# Substitutions in a minibinder against a DUF3211 domain-containing protein

The target is a DUF3211 domain-containing protein from Acidianus.

Target sequence: MKEVQLNVKHEVEVVLELFSDPDFALPRIIPGYESHTGKDTFQVIGVLGLYPYIMEGRVFKGSVIKYVFRMIDGLKGAGNIEISSIENSIKFLVDYEGDSKSMFESSFEKGIKKLSKSINEDIRLERIKRKI

Starting binder: MSPRERLAKVYIRVFQRRFPEYDDELKKYSGKDLSKEELKEALKIIIEIAKEGDLFKNPKELEMLEYLYERLNKQ

Predicted structure:
Amino acid sequence: MKEVQLNVKHEVEVVLELFSDPDFALPRIIPGYESHTGKDTFQVIGVLGLYPYIMEGRVFKGSVIKYVFRMIDGLKGAGNIEISSIENSIKFLVDYEGDSKSMFESSFEKGIKKLSKSINEDIRLERIKRKI
Amino acid sequence: MSPRERLAKVYIRVFQRRFPEYDDELKKYSGKDLSKEELKEALKIIIEIAKEGDLFKNPKELEMLEYLYERLNKQ
């Protein structure tokens, strides 16, 4: 299990709304993400390092946003990502069990830290697109 | 295209990005509309390159790639 925080320059309620949408969240939070299909029930195709995978999952939207998923091909494992707000930050919790747990969780943490460089512009553009 | 075919296509592109020194061997497969047979051919070439060059540091990397290839063959 790893925890990482992301500072944002937008209202955290808006940011959480965006992260509750798999089309916005999955490319940004799933290690090795290449593509996905579906909506609140989704399938991700990816390669973590050189490990191919197909992941199935779903999002649960509440006071805490929770992505629950399992690998169905390639890598073996299952996990969840919880997303919530603290002050002007977004808190991410990842818990993955299976093949390459350490690589998966470390890649997640590094990916969230890299988001700080692009996330505020990403949110700005997405708000324009969605008129919010 | 099946999820495994999409995964094969994705894997080929990831491999090309990671190991650009083998672009000549995989140039034929750089197109956007690869058939199932072309996907299988490309994966077989990648497996051969990885074995011959000892490119994968963790043996599970090659094992998972070989498993993807075998599962794609059975479709």
């Amino acid at each position: 299990m790893k925890e990482v925080q992301l500072n944002v320059k937008h209202e955290v309620e808006v940011v959480l709304e965006l992260f509750s949408d798999p089309d916005f969240a999955l490319p940004r939070i799933i290690p090795g993400y290449e593509s996905h299909t579906g909506k609140d029930t989704f399938q991700v195709i990816g390669v973590l390092g050189l490990y191919p995978y197909i992941m199935e999952g779903r999002v649960f939207k509440g006071s805490v946003i929770k992505y629950v998923f399992r690998m169905i091909d390639g890598l073996k494992g299952a996990g969840n990502i919880e997303i919530s707000s603290i002050e002007n930050s977004i808190k991410f919790l990842v818990d993955y069990e299976g093949d390459s747990k350490s690589m998966f969780e470390s890649s997640f943490e590094k990916g969230i830290k890299k988001l700080s460089k692009s996330i505020n512009e990403d949110i700005r553009l997405e708000r324009i697109k969605r008129k919010i | 295209m099946s999820p495994r075919e999409r995964l094969a296509k994705v894997y080929i592109r990831v491999f090309q990005r990671r190991f650009p020194e083998y672009d000549d061997e995989l140039k034929k497969y750089s197109g956007k509309d690869l058939s199932k047979e072309e996907l299988k051919e490309a994966l077989k070439i990648i497996i051969e390159i990885a074995k011959e060059g000892d490119l994968f540091k963790n043996p599970k990397e090659l094992e998972m790639l070989e498993y993807l290839y075998e599962r794609l063959n059975k479709q």

Every structure and binding outcome described here is a computational prediction rather than a measurement.

## L7Y+R17Q

Computed against the starting design, which is the initial template, L7Y+R17Q is strongly negative for binding. In the template, binder Leu7 on helix 1 packs against target Ile45, Pro52, Tyr53 and Ile54, while binder Arg17 forms a salt bridge with target Glu34. The mutant has no reliable pose. Tyrosine may be too bulky for the hydrophobic patch, and glutamine lacks the bridging charge, but their effects cannot be separated.

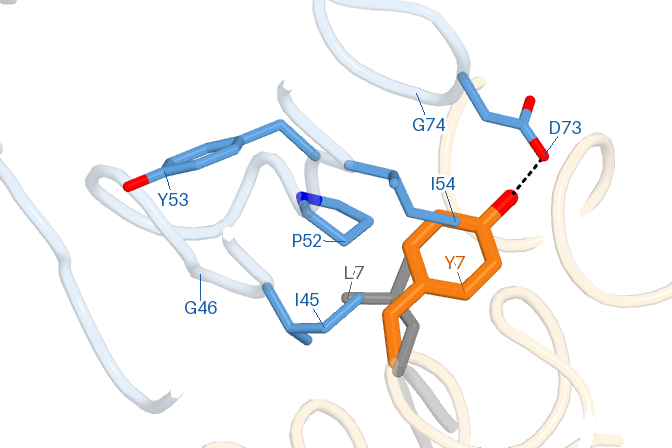
L7Y beside target Ile45, Pro52, Tyr53 and Ile54, with the old side chain gray, the new one orange and target residues blue. Here and below, any dashes link polar atoms that lie close in one sampled model; only those that persist from model to model count as bonds in the text.

## R4D+L7F

In models of the complex, the R4D+L7F mutant binds far less favorably than the template. Binder Arg4 on helix 1 pairs with target Asp73, whereas the like-charged Asp4 makes no stable contact. The binder adopts a different pose, with its Phe7 against target Tyr51 and Pro52, suggesting that the ring may fit poorly where leucine sits.

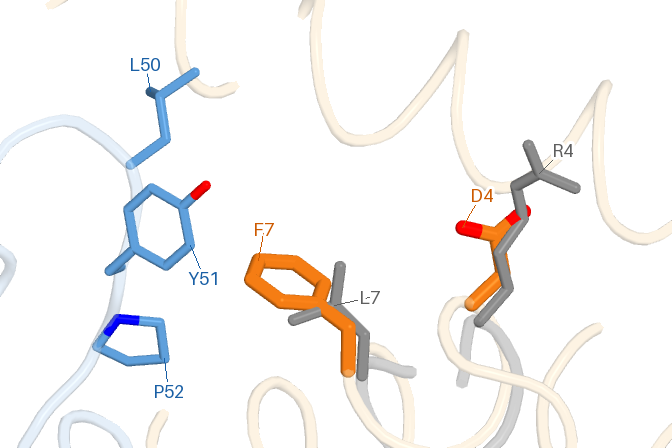
R4D+L7F with target Leu50, Tyr51 and Pro52, the old binder superimposed on the new pose.

## V14F+R18Y+F56K

The prediction for V14F+R18Y+F56K is, in short, much worse. In the template, binder Val14 on helix 1 rests on target Val47. Binder Arg18 only grazes target Leu50, against which the binder's loop residue Phe56 packs. The mutant cannot be placed with confidence. Crowding by the new rings and a charge beside a hydrophobic side chain are both plausible causes.

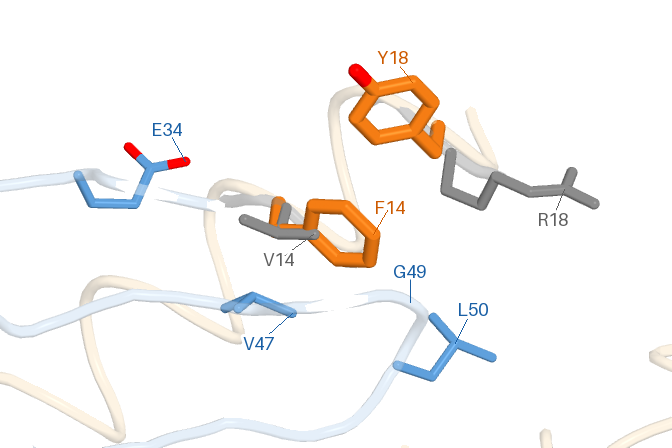
V14F and R18Y near target Glu34, Val47, Gly49 and Leu50.

## R4N+E61I

Carrying R4N+E61I, the binder forms a predicted interaction weaker than the template's. Binder Asn4 gives up the salt bridge and merely brushes target Ile54 and Asp73. On helix 3, binder Ile61 packs against target Leu50 and Tyr51, as Glu61 does. Binder Tyr11, Asn58 and Met64 gain packing on target Leu50, Tyr51 and Gly74, respectively, so added packing alone does not ensure improvement.

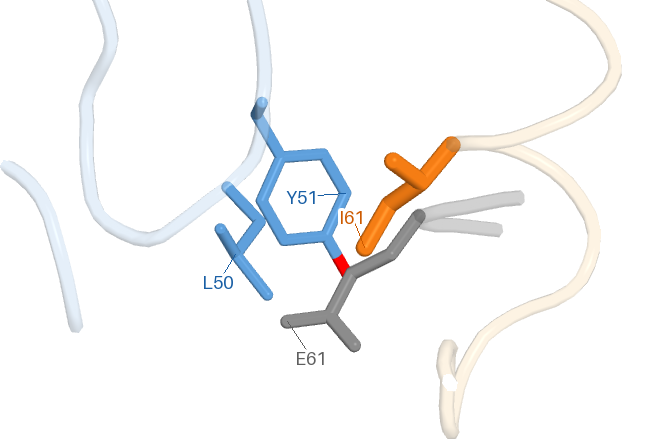
E61I beside target Leu50 and Tyr51.

## F56Y+M64F

Computed relative to the template, F56Y+M64F is a large setback for binding. Binder Tyr56 keeps the contact with target Leu50. On helix 3, binder Met64 lies against target Tyr51, Pro52 and Leu75, but Phe64 reaches only Pro52 and Gly74. A rigid ring may follow this surface less well than flexible methionine. A new salt bridge from binder Lys60 to target Asp99 does not rescue the mutant.

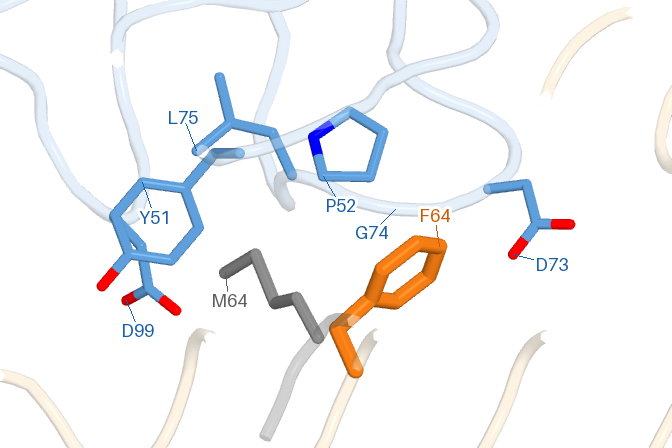
M64F among target Tyr51, Pro52, Gly74 and Leu75.

## Y11I+E61A+M64Q

When modelled with the target, the Y11I+E61A+M64Q mutant binds much less favorably than the template. Binder Tyr11 on helix 1 normally packs against target Val47 and Pro52 and hydrogen-bonds to the Leu50 backbone. No dependable pose emerges for the mutant. Shortening binder residues 11 and 61 while making residue 64 polar probably strips too much packing from target Leu50 through Pro52.

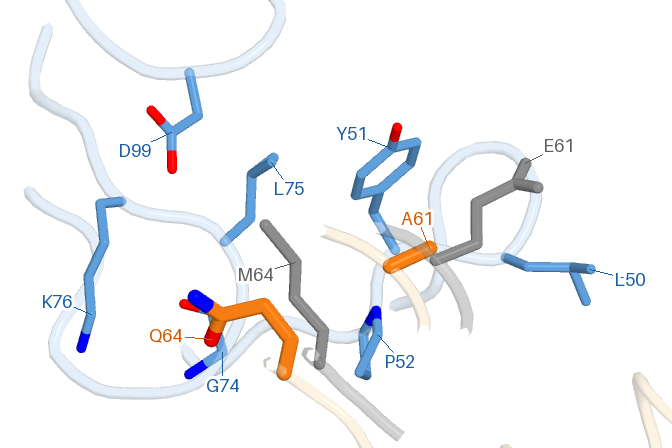
E61A and M64Q near target Leu50, Tyr51, Pro52 and Leu75.

## R4K+F56W

Put briefly, R4K+F56W is predicted to be far worse. Binder Lys4 preserves the salt bridge to target Asp73, and binder Trp56 still packs on target Leu50. Binder Val14 gains contact with target Glu34, while binder Tyr11 loses its hydrogen bond to the target backbone. These modest changes do not readily explain so large a decline.

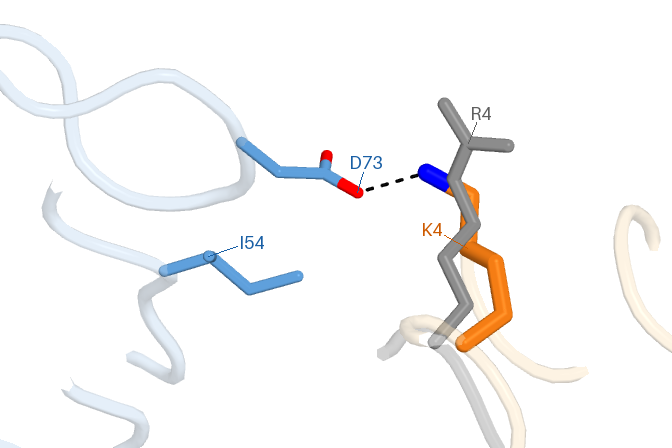
R4K beside target Ile54 and Asp73.

## R4K+V14Y+Y67K

With R4K+V14Y+Y67K, the binder's expected interaction is much weaker than the template's, and its position is unresolved. Lysine retains the charge that binder Arg4 offers target Asp73, and binder Tyr67 on helix 3 has no persistent target contact to lose. Suspicion therefore falls on a large ring replacing binder Val14 against target Val47, although that substitution is not tested alone.

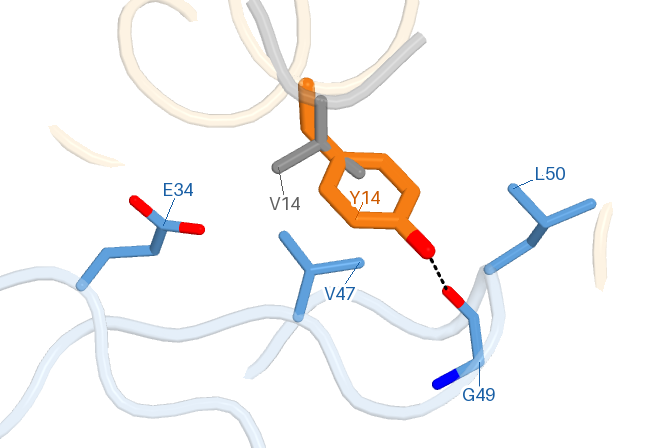
V14Y near target Glu34, Val47, Gly49 and Leu50.

## Y11W+R17I

Computed against the template, Y11W+R17I is sharply negative for binding and yields no trustworthy pose. Tryptophan is broader than binder Tyr11 and may not fit between target Val47 and Pro52. Isoleucine also cannot reproduce the salt bridge from binder Arg17 to target Glu34, so either substitution could contribute.

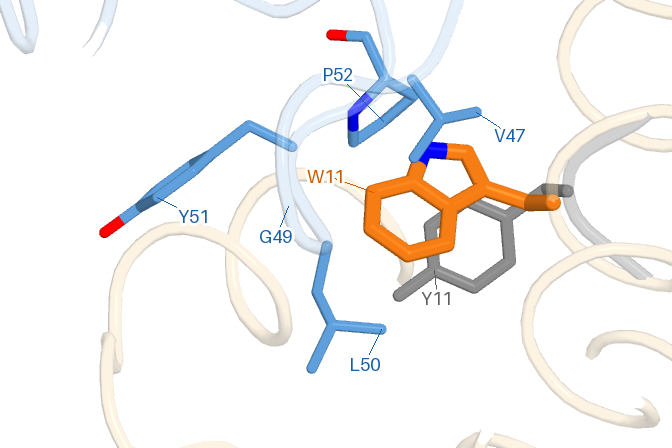
Y11W with target Val47, Leu50 and Pro52, the mutant superimposed on the template's pose.

## L7T+Y11F+V14N

In the predicted complex, the L7T+Y11F+V14N mutant binds far less favorably than the template, with no well-defined placement. The substitutions occupy successive turns of binder helix 1, facing target Ile45, Val47 and Pro52. Threonine and asparagine bring polar groups to this nonpolar surface, a likely penalty. The effect of removing the hydroxyl from binder Tyr11 cannot be distinguished.

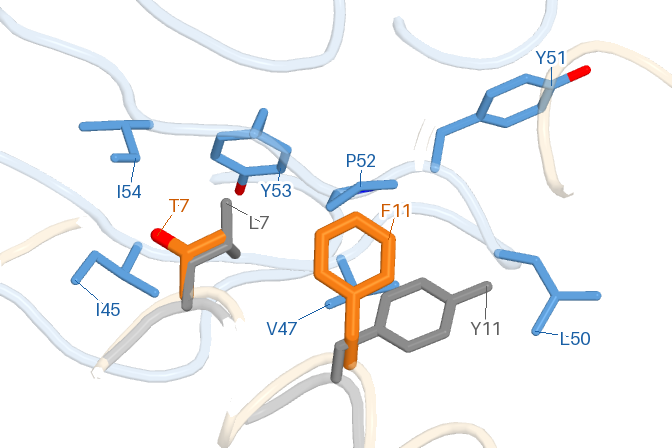
L7T and Y11F with target Ile45, Val47, Pro52 and Ile54, the mutant superimposed on the template's pose.

## Y11I+V14T+F56I

The computed verdict on Y11I+V14T+F56I is much worse, and the binding geometry is uncertain. The binder loses the rings of Tyr11, which covers target Val47 and Pro52, and Phe56, which covers target Leu50. Binder Thr14 resembles valine in shape but is more polar. Hydrophobicity alone may be insufficient at positions 11 and 56, since isoleucine lacks a ring's reach.

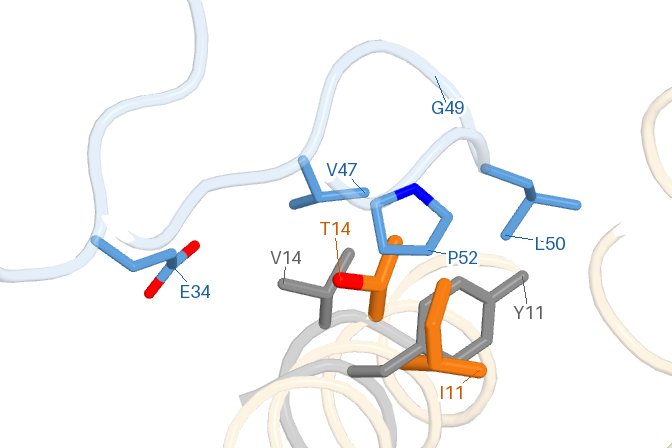
Y11I and V14T near target Val47, Leu50 and Pro52.

## R4I+E5Q

Carrying R4I+E5Q, the binder forms a predicted interaction stronger than the template's. Binder Ile4 only skims target Ile54 and Asp73, and neither Glu5 nor Gln5 contacts the target consistently. Binder Tyr67 now packs against and hydrogen-bonds to target Asp73, and binder Met64 gains target Gly74. Tyr67 may compensate for the lost salt bridge, though neither substitution can be credited alone. Binder Tyr11 loses its hydrogen bond to the target backbone, which thus appears dispensable. This mutant becomes the template.

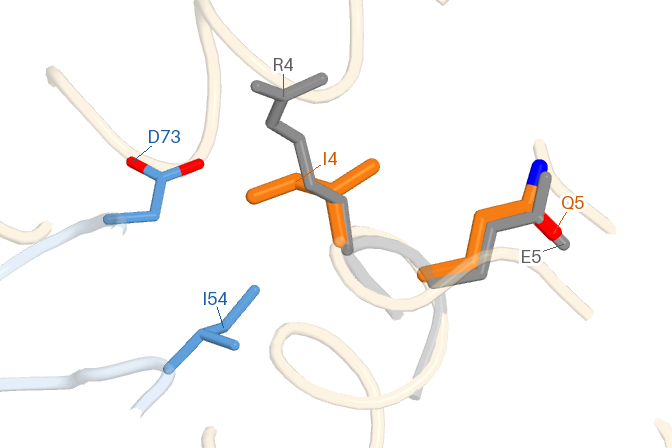
R4I+E5Q near target Ile54 and Asp73.

## Y11W+R71Y

Computed against the new template, Y11W+R71Y is heavily unfavorable for binding, with no credible pose. Tryptophan again enlarges binder residue 11 where it meets target Val47 and Pro52. Tyrosine removes the charge of binder Arg71 on helix 3, which supplies the remaining salt bridge to target Asp73. Both are plausible liabilities.

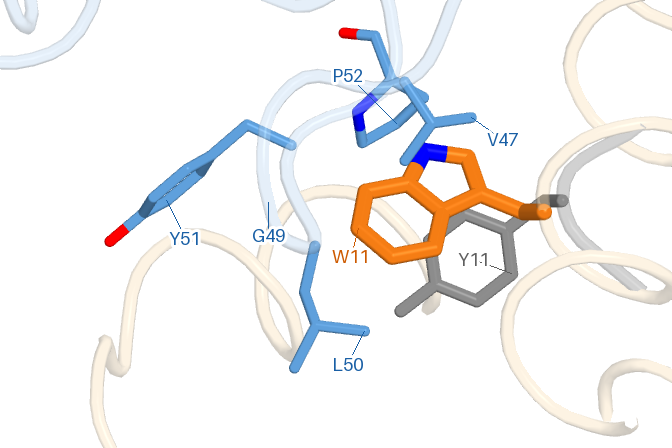
Y11W with target Val47, Leu50 and Pro52, the mutant superimposed on the template's pose.

## L7N+R18Y+E61I

Modelled with the target, the L7N+R18Y+E61I mutant binds much less favorably than the template and cannot be positioned reliably. In this template, binder Arg18 and Glu61 both pack on target Leu50, and Glu61 also meets target Tyr51. Polar asparagine seems a poor replacement for binder Leu7 against target Ile45, Pro52, Tyr53 and Ile54, although the other substitutions may share responsibility.

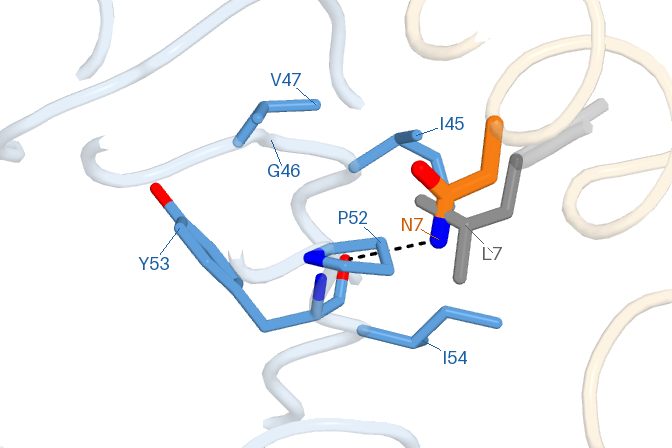
L7N beside target Ile45, Pro52, Tyr53 and Ile54.

## V10A+N58K+E61Q

In a word, the prediction for V10A+N58K+E61Q is better. Binder Ala10 on helix 1 keeps valine's contact with target Glu34 but loses Ile45. In the binder loop, Lys58 gives up asparagine's hydrogen bond to target Tyr51 and scarcely reaches it. Binder Gln61 retains packing on target Leu50 and Tyr51 and adds a hydrogen bond to the Gly49 backbone, plausibly because its amide can donate one where glutamate cannot.

Binder Tyr11 also gains target Leu50, while binder Lys60 packs on target Tyr51 and forms a salt bridge with Asp99. Individual contributions remain unresolved, and all three substitutions enter the template.

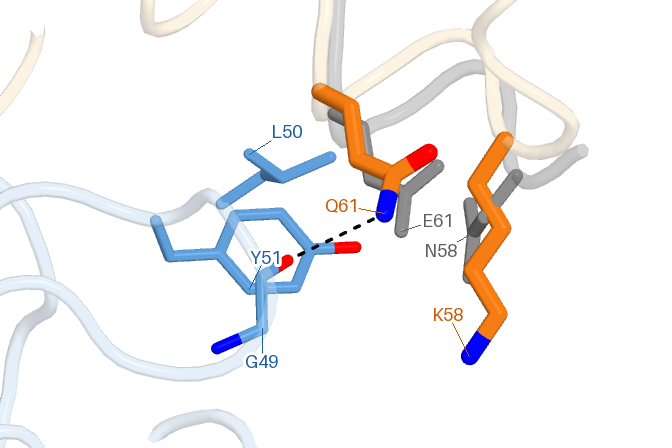
N58K and E61Q beside target Gly49, Leu50 and Tyr51.

## R6Y+R17Y+R71H

With R6Y+R17Y+R71H, the binder's computed interaction is far weaker than the template's. Binder Arg6 on helix 1 hydrogen-bonds to target Gln43 and packs on Ile45, whereas Tyr6 retains only marginal contact with Ile45. Binder Tyr17 disengages from target Glu34, although binder Arg13 takes over the salt bridge. Binder His71 offers target Asp73 a hydrogen bond in place of an ion pair. Together, these polar contacts seem better served by long, charged side chains.

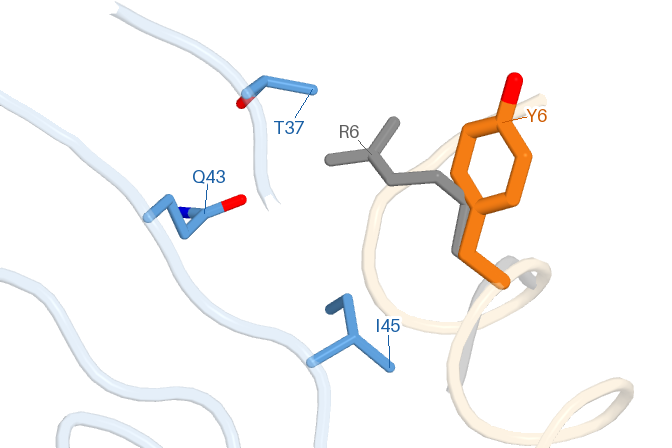
R6Y near target Thr37, Gln43 and Ile45.

## F19L+K58L+R71Y

Computed relative to the template, F19L+K58L+R71Y is strongly negative for binding and leaves the pose undetermined. Binder Lys58 has little contact to lose at target Tyr51. Likelier causes are the smaller side chain replacing binder Phe19, a loop residue that packs on target Leu50, and the loss of the charge that binder Arg71 presents to target Asp73.

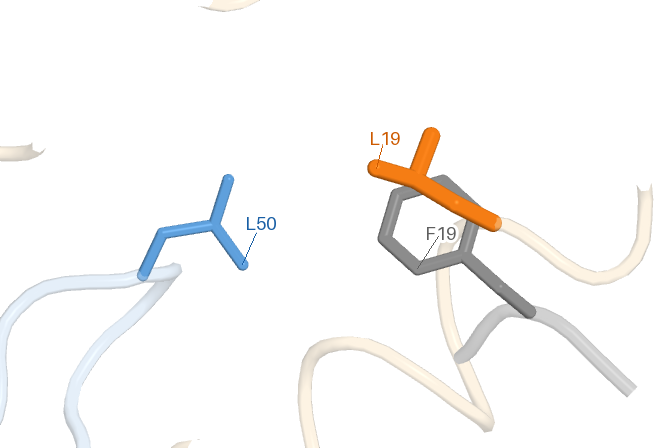
F19L beside target Leu50.

## Final design and target preferences

The best design carries R4I+E5Q+V10A+N58K+E61Q. It is predicted to bind better than the starting design, and its interface is modelled with confidence.

Final binder: MSPIQRLAKAYIRVFQRRFPEYDDELKKYSGKDLSKEELKEALKIIIEIAKEGDLFKKPKQLEMLEYLYERLNKQ

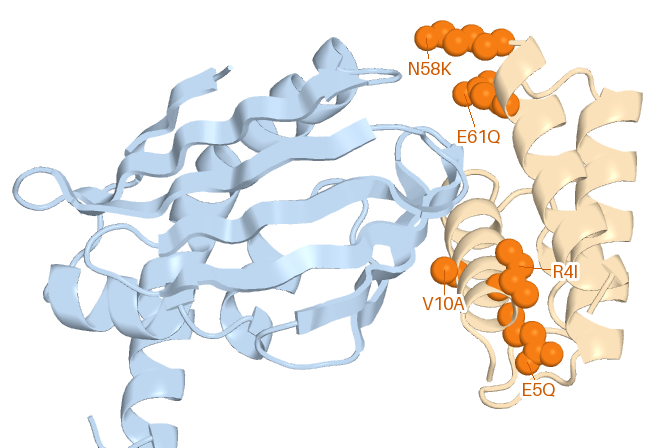
The final complex, with the target pale blue, the binder pale orange and side chains that differ from the start shown as orange spheres.

Because every mutant combines substitutions, preferences at single positions are inferences. The predictions favor a closely fitted hydrophobic center. On the binder, this means leucine at 7 against target Ile45 and Pro52 through Ile54, tyrosine at 11 across target Val47, Leu50 and Pro52, and compact valine at 14 on target Val47. Binder Phe19 and Phe56 cover target Leu50, while binder Met64 and Leu68 meet target Pro52.

Around this center, the predictions favor complementary polar groups. Binder Arg6, Arg17 and Arg71 engage target Gln43, Glu34 and Asp73, respectively. Binder Tyr67 gives target Asp73 a second partner, binder Gln61 bonds to the target Gly49 backbone, and binder Lys60 pairs with target Asp99. Binder positions 4, 5, 10 and 58 accept change in the combinations retained.

The predictions argue against larger rings or polar replacements at binder positions 7, 14 and 64, against replacing Tyr11 or Phe56 even with similar residues, and against exchanging Arg6, Arg17 and Arg71 for neutral side chains.